The target was a DUF4936 domain-containing protein from Burkholderiales.

Target sequence: MPAMRELFIYYHLQSIHAAAAEALVIGFQAQLRQQYPPLIPRLLRRSDIGVDGRQTWMETYSTDPMREPRGVTAELEAAIAAQAAVLVPLLDGPRHTEVFSACVS

Starting binder sequence: MRRIIRFKKLSEEEENMYFVLEDLARRYRPPIAENNKTYFYVSESGKFEIILYRDPETGKNIFILKTKDGVVVRIEE

Backbone model:
């Protein structure tokens, strides 16, 4: 049985950069969906903002299990990272990636 | 309602993993835990484990974050 890989990519940014960063993420997530139709991208933000205006965002990437049961493959993960390179100058620190796969206990 | 139990003061990394746990809790309906089988998510980094199940006695959905420090957060709803 293939393991459904889902990506959780989180990072921090100052609120002053949020509007520009959101526009970039919306843009490259739209391009990724066009190039990889089974991909399901999402963008989430934590509700708590630090006293210094520091926000925490999370991009998630999963796939339609009917169309890509393996989840986000290594090739697709690399494509996501390449597209997201434009975001890096706006971030406070690196993009952190955690990949989770479901297992039976 | 939802009950959140933090077993220690979370590090910044653990707070970010709590963000992941909350997202899973919103989206996922874990299976009923029968015959000691539960859903178990392991990060590829090896640093985090997420355990999901529905408690057959209470009917609540249980979401657990484990790190090298053991169980650090539990969500029940």
């Amino acid at each position: 049985m293939p393991a459904m890989r889902e990506l959780f990519i989180y990072y921090h940014l100052q609120s002053i950069h949020a509007a520009a960063a959101e526009a970039l993420v919306i843009g490259f997530q739209a391009q990724l969906r066009q190039q990889y139709p089974p991909l399901i991208p999402r963008l989430l933000r934590r509700s708590d903002i630090g006293v210094d205006g520091r926000q925490t965002w999370m991009e998630t990437y999963s796939t339609d299990p009917m169309r890509e049961p393996r989840g986000v493959t290594a090739e697709l993960e690399a494509a996501i990272a390449a597209q997201a390179a434009v975001l890096v100058p706006l971030l406070d620190g690196p993009r952190h990636t955690e990949v989770f796969s479901a297992c039976v206990s | 309602m939802r009950r959140i139990i933090r077993f220690k003061k979370l590090s910044e990394e653990e707070e970010n993993m709590y963000f992941v746990l909350e997202d899973l809790a919103r989206r996922y309906r874990p299976p009923i835990a029968e015959n000691n089988k539960t859903y178990f998510y392991v990060s590829e980094s090896g640093k985090f484990e997420i355990i999901l199940y529905r408690d057959p006695e209470t009917g609540k959905n249980i979401f657990i974050l484990k790190t090298k420090d053991g169980v650090v957060v539990r969500i029940e709803e």

All structures and effects described here were predicted by computation, and none was confirmed by experiment.

## Mutant 1

Assuming the binder acquired tyrosine 41 to glutamine, the complex was predicted to be about as stable as before. In the binder's second strand, tyrosine had rested against target Phe100 and Ala102. Glutamine kept the Phe100 contact and hydrogen-bonded to the backbone of target Ser101, perhaps compensating for the missing ring. The starting binder remained the template.

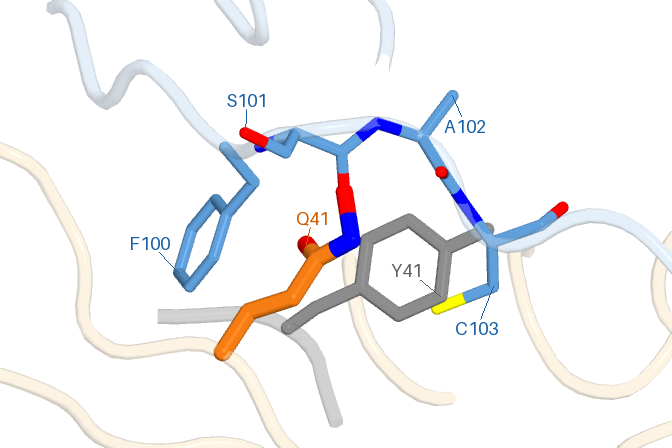
Tyrosine 41 (gray) to glutamine (orange), with target Phe100, Ser101 and Ala102 in blue. Here and below, any dashes link polar atoms that lie close in one sampled model; the discussion ignores those that don't recur across predictions.

## Mutant 2

When phenylalanine 19 to aspartate was modeled, the complex was essentially unaffected. From the binder's first helix, the ring had covered target Leu44 to Arg46 and Thr56 to Met58. Aspartate retained Met58 and replaced binder Glu15 as the salt-bridge partner of target Arg46, possibly offsetting the lost packing. The mutation was not kept.

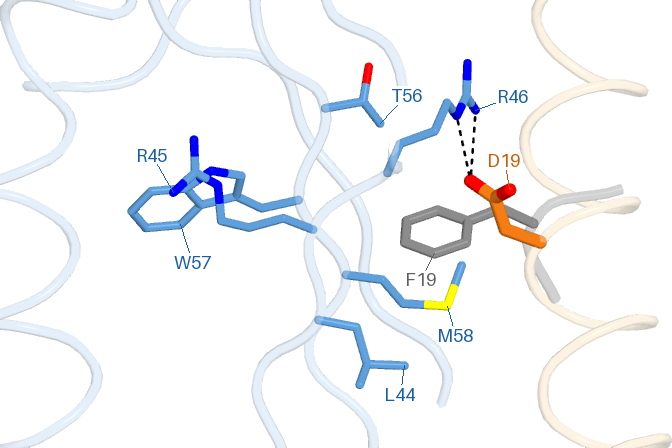
Phenylalanine 19 to aspartate, near target Leu44, Arg46 and Met58.

## Mutant 3

Asparagine 16 to threonine, phenylalanine 19 to tyrosine and aspartate 23 to glutamate together left predicted affinity about where it was. Along the binder helix, Thr16 still met target Tyr10, and Glu23 preserved the salt bridge to target Arg42. Binder Tyr19 lay against target Arg46 alone, a narrower footprint with no evident net cost. The template was unchanged.

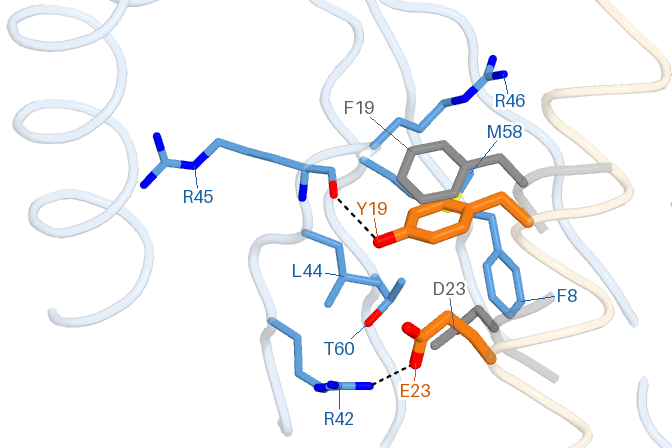
Phenylalanine 19 to tyrosine and aspartate 23 to glutamate, facing target Arg42, Leu44 and Arg46.

## Mutant 4

With methionine 17 to arginine, phenylalanine 40 to glutamate and glutamate 44 to histidine, the complex was expected to be less stable. Binder Arg17 exchanged packing for polar bonds to target Tyr10 and Glu98. Binder positions 40, 42 and 44 lost their backbone hydrogen bonds to target Cys103, Ser101 and Val99, suggesting that the paired strands had loosened. The mutations were discarded.

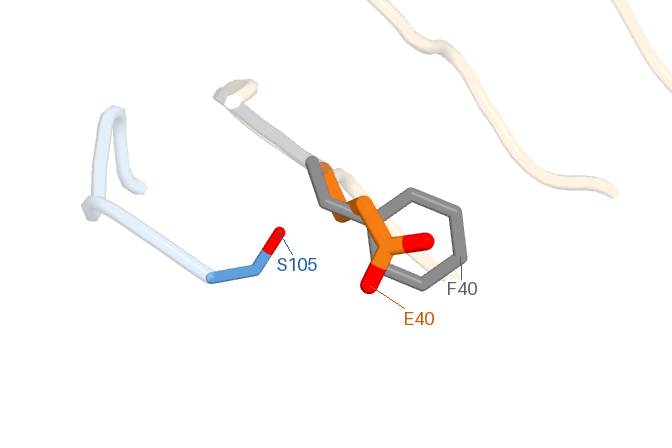
Phenylalanine 40 to glutamate beside target Ser105, with the old binder overlaid on the new pose.

## Mutant 5

Modeling leucine 24 to serine with glutamate 44 to aspartate destabilized the predicted complex. In the template, binder Leu24 had contacted target Phe8, while binder Glu44 formed a salt bridge with target Arg5. Shorter side chains might forfeit those interactions, but the mutant could not be placed reliably, leaving the cause uncertain. The template was retained.

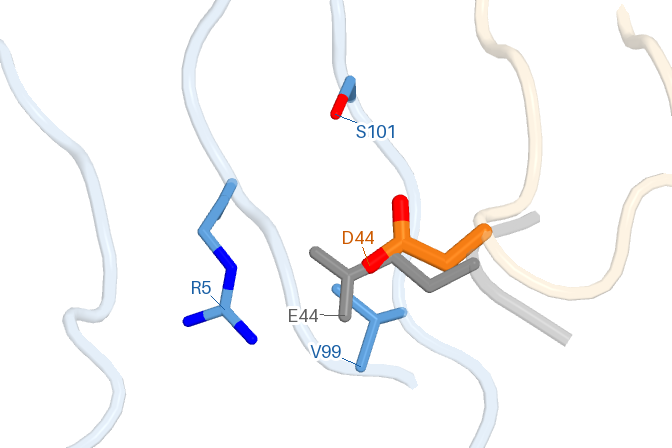
Glutamate 44 to aspartate, with target Arg5, Val99 and Ser101.

## Mutant 6

Phenylalanine 19 to tryptophan, threonine 38 to serine and glutamate 44 to leucine made little difference to predicted affinity. Tryptophan covered the same patch as phenylalanine. Serine lost the backbone bond to target Ser105, and leucine kept only the packing against target Val99. New hydrogen bonds to target Arg46 and Glu6 may have balanced these losses. The template stayed the same.

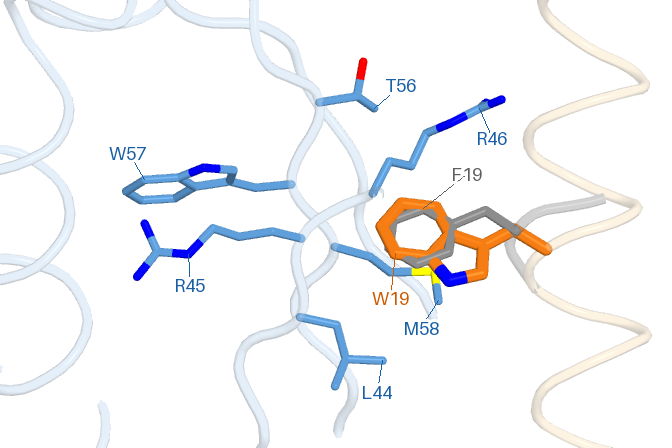
Phenylalanine 19 to tryptophan, over target Leu44 to Arg46 and Thr56 to Met58.

## Mutant 7

Given valine 20 to leucine, lysine 37 to threonine and glutamate 44 to tyrosine, the complex was predicted to remain about as stable. Binder Leu20 reached target Phe100, while binder Thr37 only grazed the target's C-terminus. Tyrosine replaced the salt bridge to target Arg5 with packing and held the backbone bond to target Val99, suggesting that the charge was dispensable. None was carried forward.

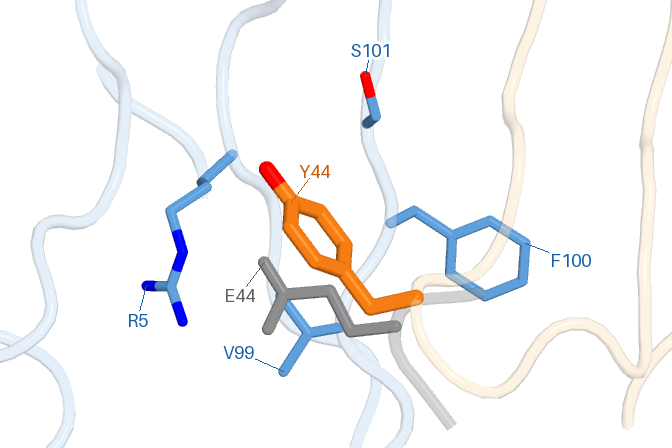
Glutamate 44 to tyrosine, alongside target Arg5, Val99, Phe100 and Ser101.

## Mutant 8

When serine 43 to alanine was modeled, the complex was greatly stabilized. Both residues sat in the binder's second strand against target Phe100, so the contacts alone did not explain the gain. Plausibly, a small nonpolar group suited the aromatic ring better than a hydroxyl, which is costly to bury without a partner. This mutant became the template.

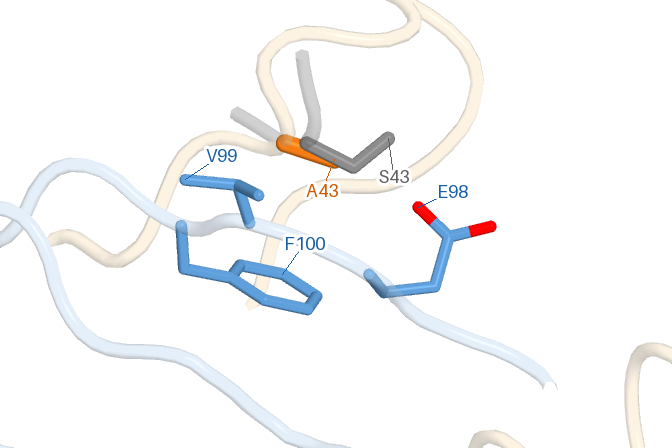
Serine 43 to alanine, next to target Glu98, Val99 and Phe100.

## Mutant 9

Alanine 43 to methionine with glutamate 44 to glutamine sharply weakened predicted affinity. Methionine extended across target Phe100 to Ala102, but glutamine made only glancing contact, and binder Met17 and Val20 lost target Tyr10 and Met58, respectively. Added bulk at position 43 may have wedged the partners apart. Neither mutation was kept.

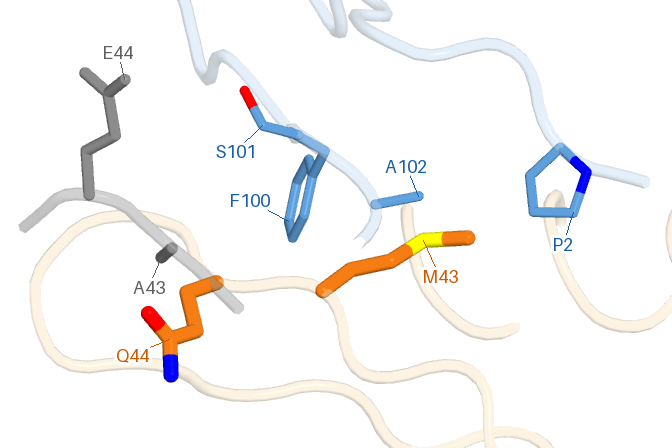
Alanine 43 to methionine and glutamate 44 to glutamine near target Phe100 and Ala102, with the old binder overlaid on the new pose.

## Mutant 10

Assuming the binder acquired phenylalanine 19 to tryptophan, valine 20 to tyrosine and valine 42 to threonine, the complex was predicted to be more stable. Binder Val20 had touched target Phe8 and Met58; tyrosine also reached target Thr60 and Phe100 and hydrogen-bonded to target Glu6. Positions 19 and 42 kept their contacts, although no mutation's contribution was isolated. All three entered the template.

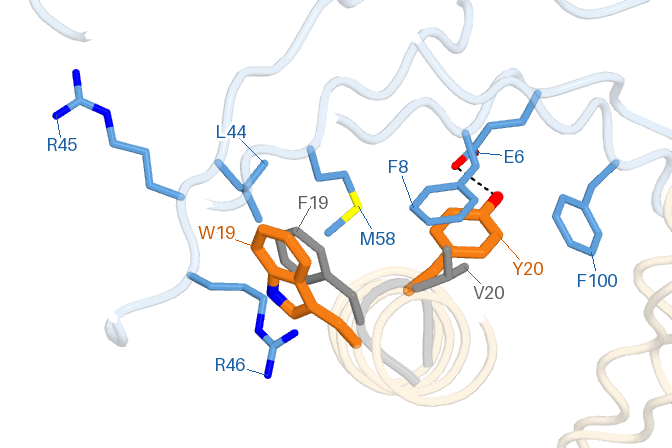
Phenylalanine 19 to tryptophan and valine 20 to tyrosine, with target Glu6, Phe8, Arg46, Met58 and Phe100.

## Mutant 11

When tyrosine 20 to arginine and aspartate 23 to asparagine were modeled, the complex was strongly destabilized. Arginine formed a salt bridge with target Glu6 but gave up target Thr60 and Phe100, and neutral asparagine lost the salt bridge to target Arg42. The new charge pair apparently could not repay these losses. The template was retained.

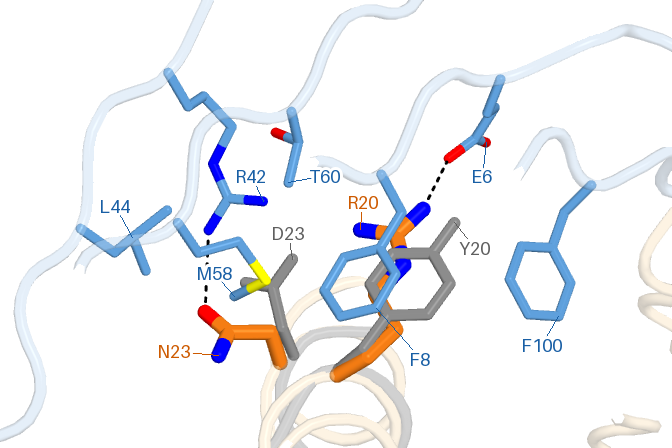
Tyrosine 20 to arginine and aspartate 23 to asparagine, facing target Glu6, Phe8, Arg42 and Met58.

## Mutant 12

Glutamate 12 to aspartate, lysine 37 to arginine and alanine 43 to isoleucine greatly reduced predicted affinity. The shorter acid lost its salt bridge to target Arg54, whereas binder position 37 still met target Val104. Isoleucine contacted target Glu98 and Phe100 as binder Phe48 lost them, consistent with crowding by the branched side chain. The mutations were dropped.

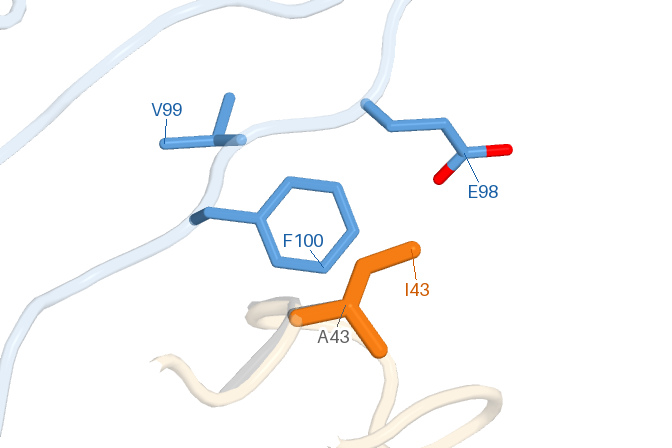
Alanine 43 to isoleucine, beside target Glu98, Val99 and Phe100.

## Mutant 13

With proline 30 to alanine and phenylalanine 40 to threonine, the complex was expected to be more stable. Binder position 30 made no lasting target contact in either form. Threonine preserved the backbone bond to target Cys103, and binder Tyr41 gained a hydrogen bond to target Glu6. Because alanine favors helices and threonine favors strands, either may have helped by supporting the binder's fold. Both joined the template.

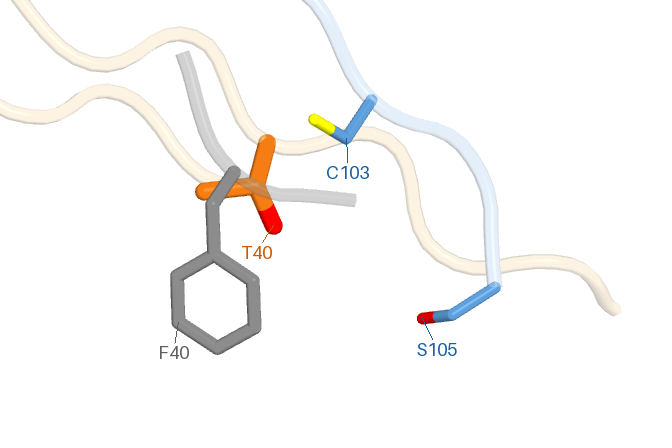
Phenylalanine 40 to threonine, near target Cys103 and Ser105.

## Mutant 14

Modeling tyrosine 41 to valine with threonine 42 to glutamate gave a less stable complex. Valine still touched target Phe100 and Ala102 but could not hydrogen-bond to target Glu6. Glutamate kept the backbone bond to target Ser101, while binder Tyr20 lost target Met58 and Thr60. The losses at positions 20 and 41 may explain the decline. Neither mutation was adopted.

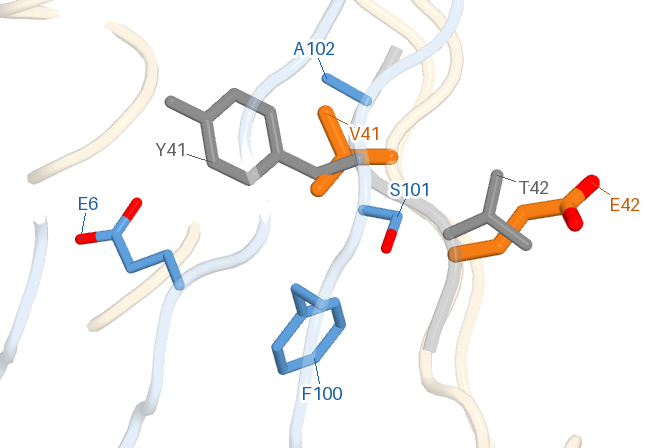
Tyrosine 41 to valine and threonine 42 to glutamate, with target Glu6 and Phe100 to Ala102.

## Mutant 15

Methionine 17 to tryptophan, tyrosine 41 to lysine and alanine 43 to glutamate severely weakened predicted affinity. Tryptophan only brushed the target where methionine had packed against target Phe8 and Phe100. Lysine paired with target Glu6, but binder Tyr20 and Arg27 lost their bonds to it. Glutamate brought a probably repulsive charge near target Glu98. The template was unchanged.

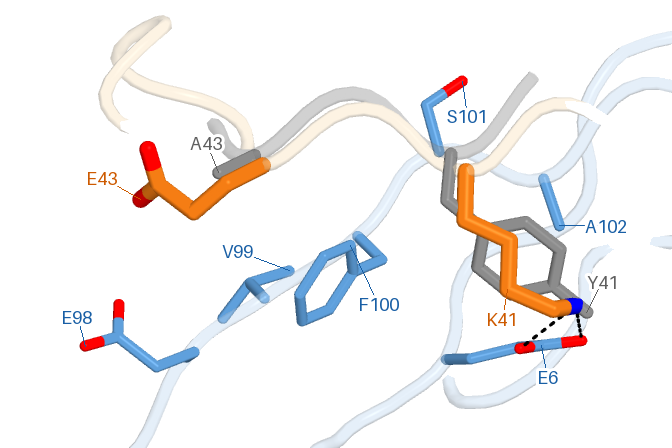
Tyrosine 41 to lysine and alanine 43 to glutamate, near target Glu6, Glu98 and Phe100.

## Mutant 16

Given aspartate 23 to glutamine, leucine 24 to arginine and phenylalanine 48 to isoleucine, the complex was predicted to be far less stable. Glutamine lost the salt bridge to target Arg42. Arginine engaged target Glu6, seemingly displacing the hydrogen bonds from binder Tyr20 and Tyr41. Isoleucine, in the third strand, kept contact with target Glu98 and Phe100. The mutant was set aside.

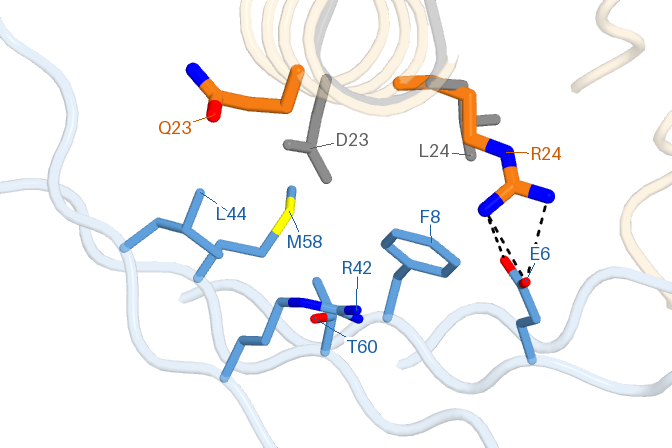
Aspartate 23 to glutamine and leucine 24 to arginine, facing target Glu6, Phe8, Arg42 and Leu44.

## Mutant 17

When asparagine 16 to arginine was modeled, the stability of the complex hardly changed. The longer side chain stayed against target Tyr10 and reached target Thr56 but lost the hydrogen bond to target Arg46. Binder Tyr41 also lost its bond to target Glu6. Gains and losses appeared to cancel, and the template was kept.

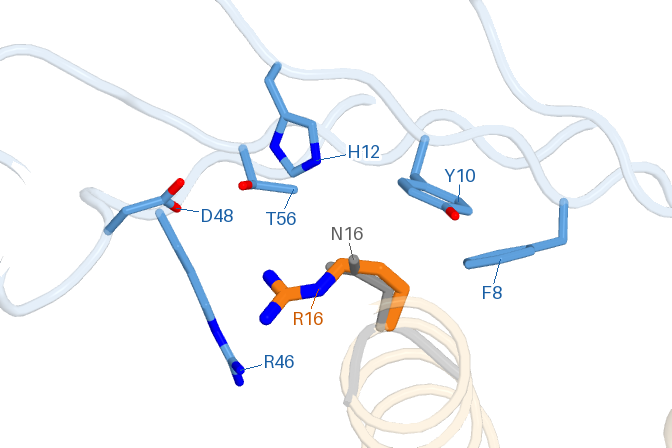
Asparagine 16 to arginine, among target Tyr10, Arg46 and Thr56.

## Final design and target preferences

Mutant 13 was the best design, with predicted binding far stronger than that of the starting binder. It carried Trp19, Tyr20, Ala30, Thr40, Thr42 and Ala43.

Final binder sequence: MRRIIRFKKLSEEEENMYWYLEDLARRYRAPIAENNKTYTYTAESGKFEIILYRDPETGKNIFILKTKDGVVVRIEE

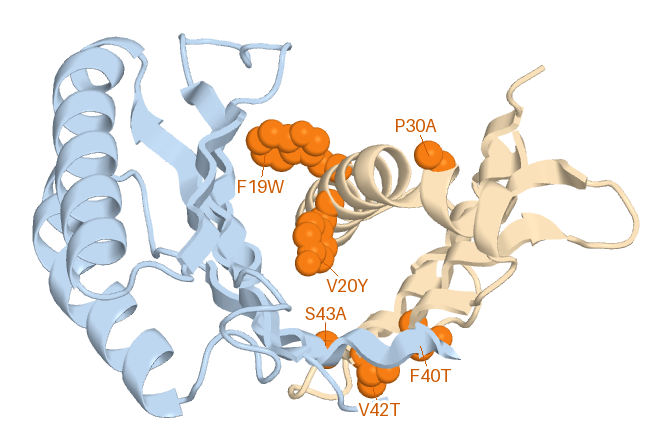
The final complex, with the target in pale blue, the binder in pale orange and side chains differing from the start as orange spheres.

The predictions favored a binder that paired its backbone, through positions 38, 40, 42 and 44, with the target strand from Val99 to Ser105 and laid a helix across the adjoining sheet. Binder Met17, Tyr20, Tyr41, Ala43 and Phe48 surrounded target Phe100 with nonpolar surface. The clearest preference was for small, nonpolar alanine at 43, the only gain traced to one mutation. Combined mutations also supported tyrosines at 20 and 41, which both packed and hydrogen-bonded to target Glu6, and an acid at 23 opposite target Arg42. Binder positions 16 and 19 tolerated varied side chains.

The predictions disfavored bulk or charge at binder position 43, neutral amides at 23, extensive loss of strand pairing, and new basic residues at 20, 24 or 41, even when these formed salt bridges with target Glu6. Each of these cautions came from combined mutations, so the individual costs remained uncertain.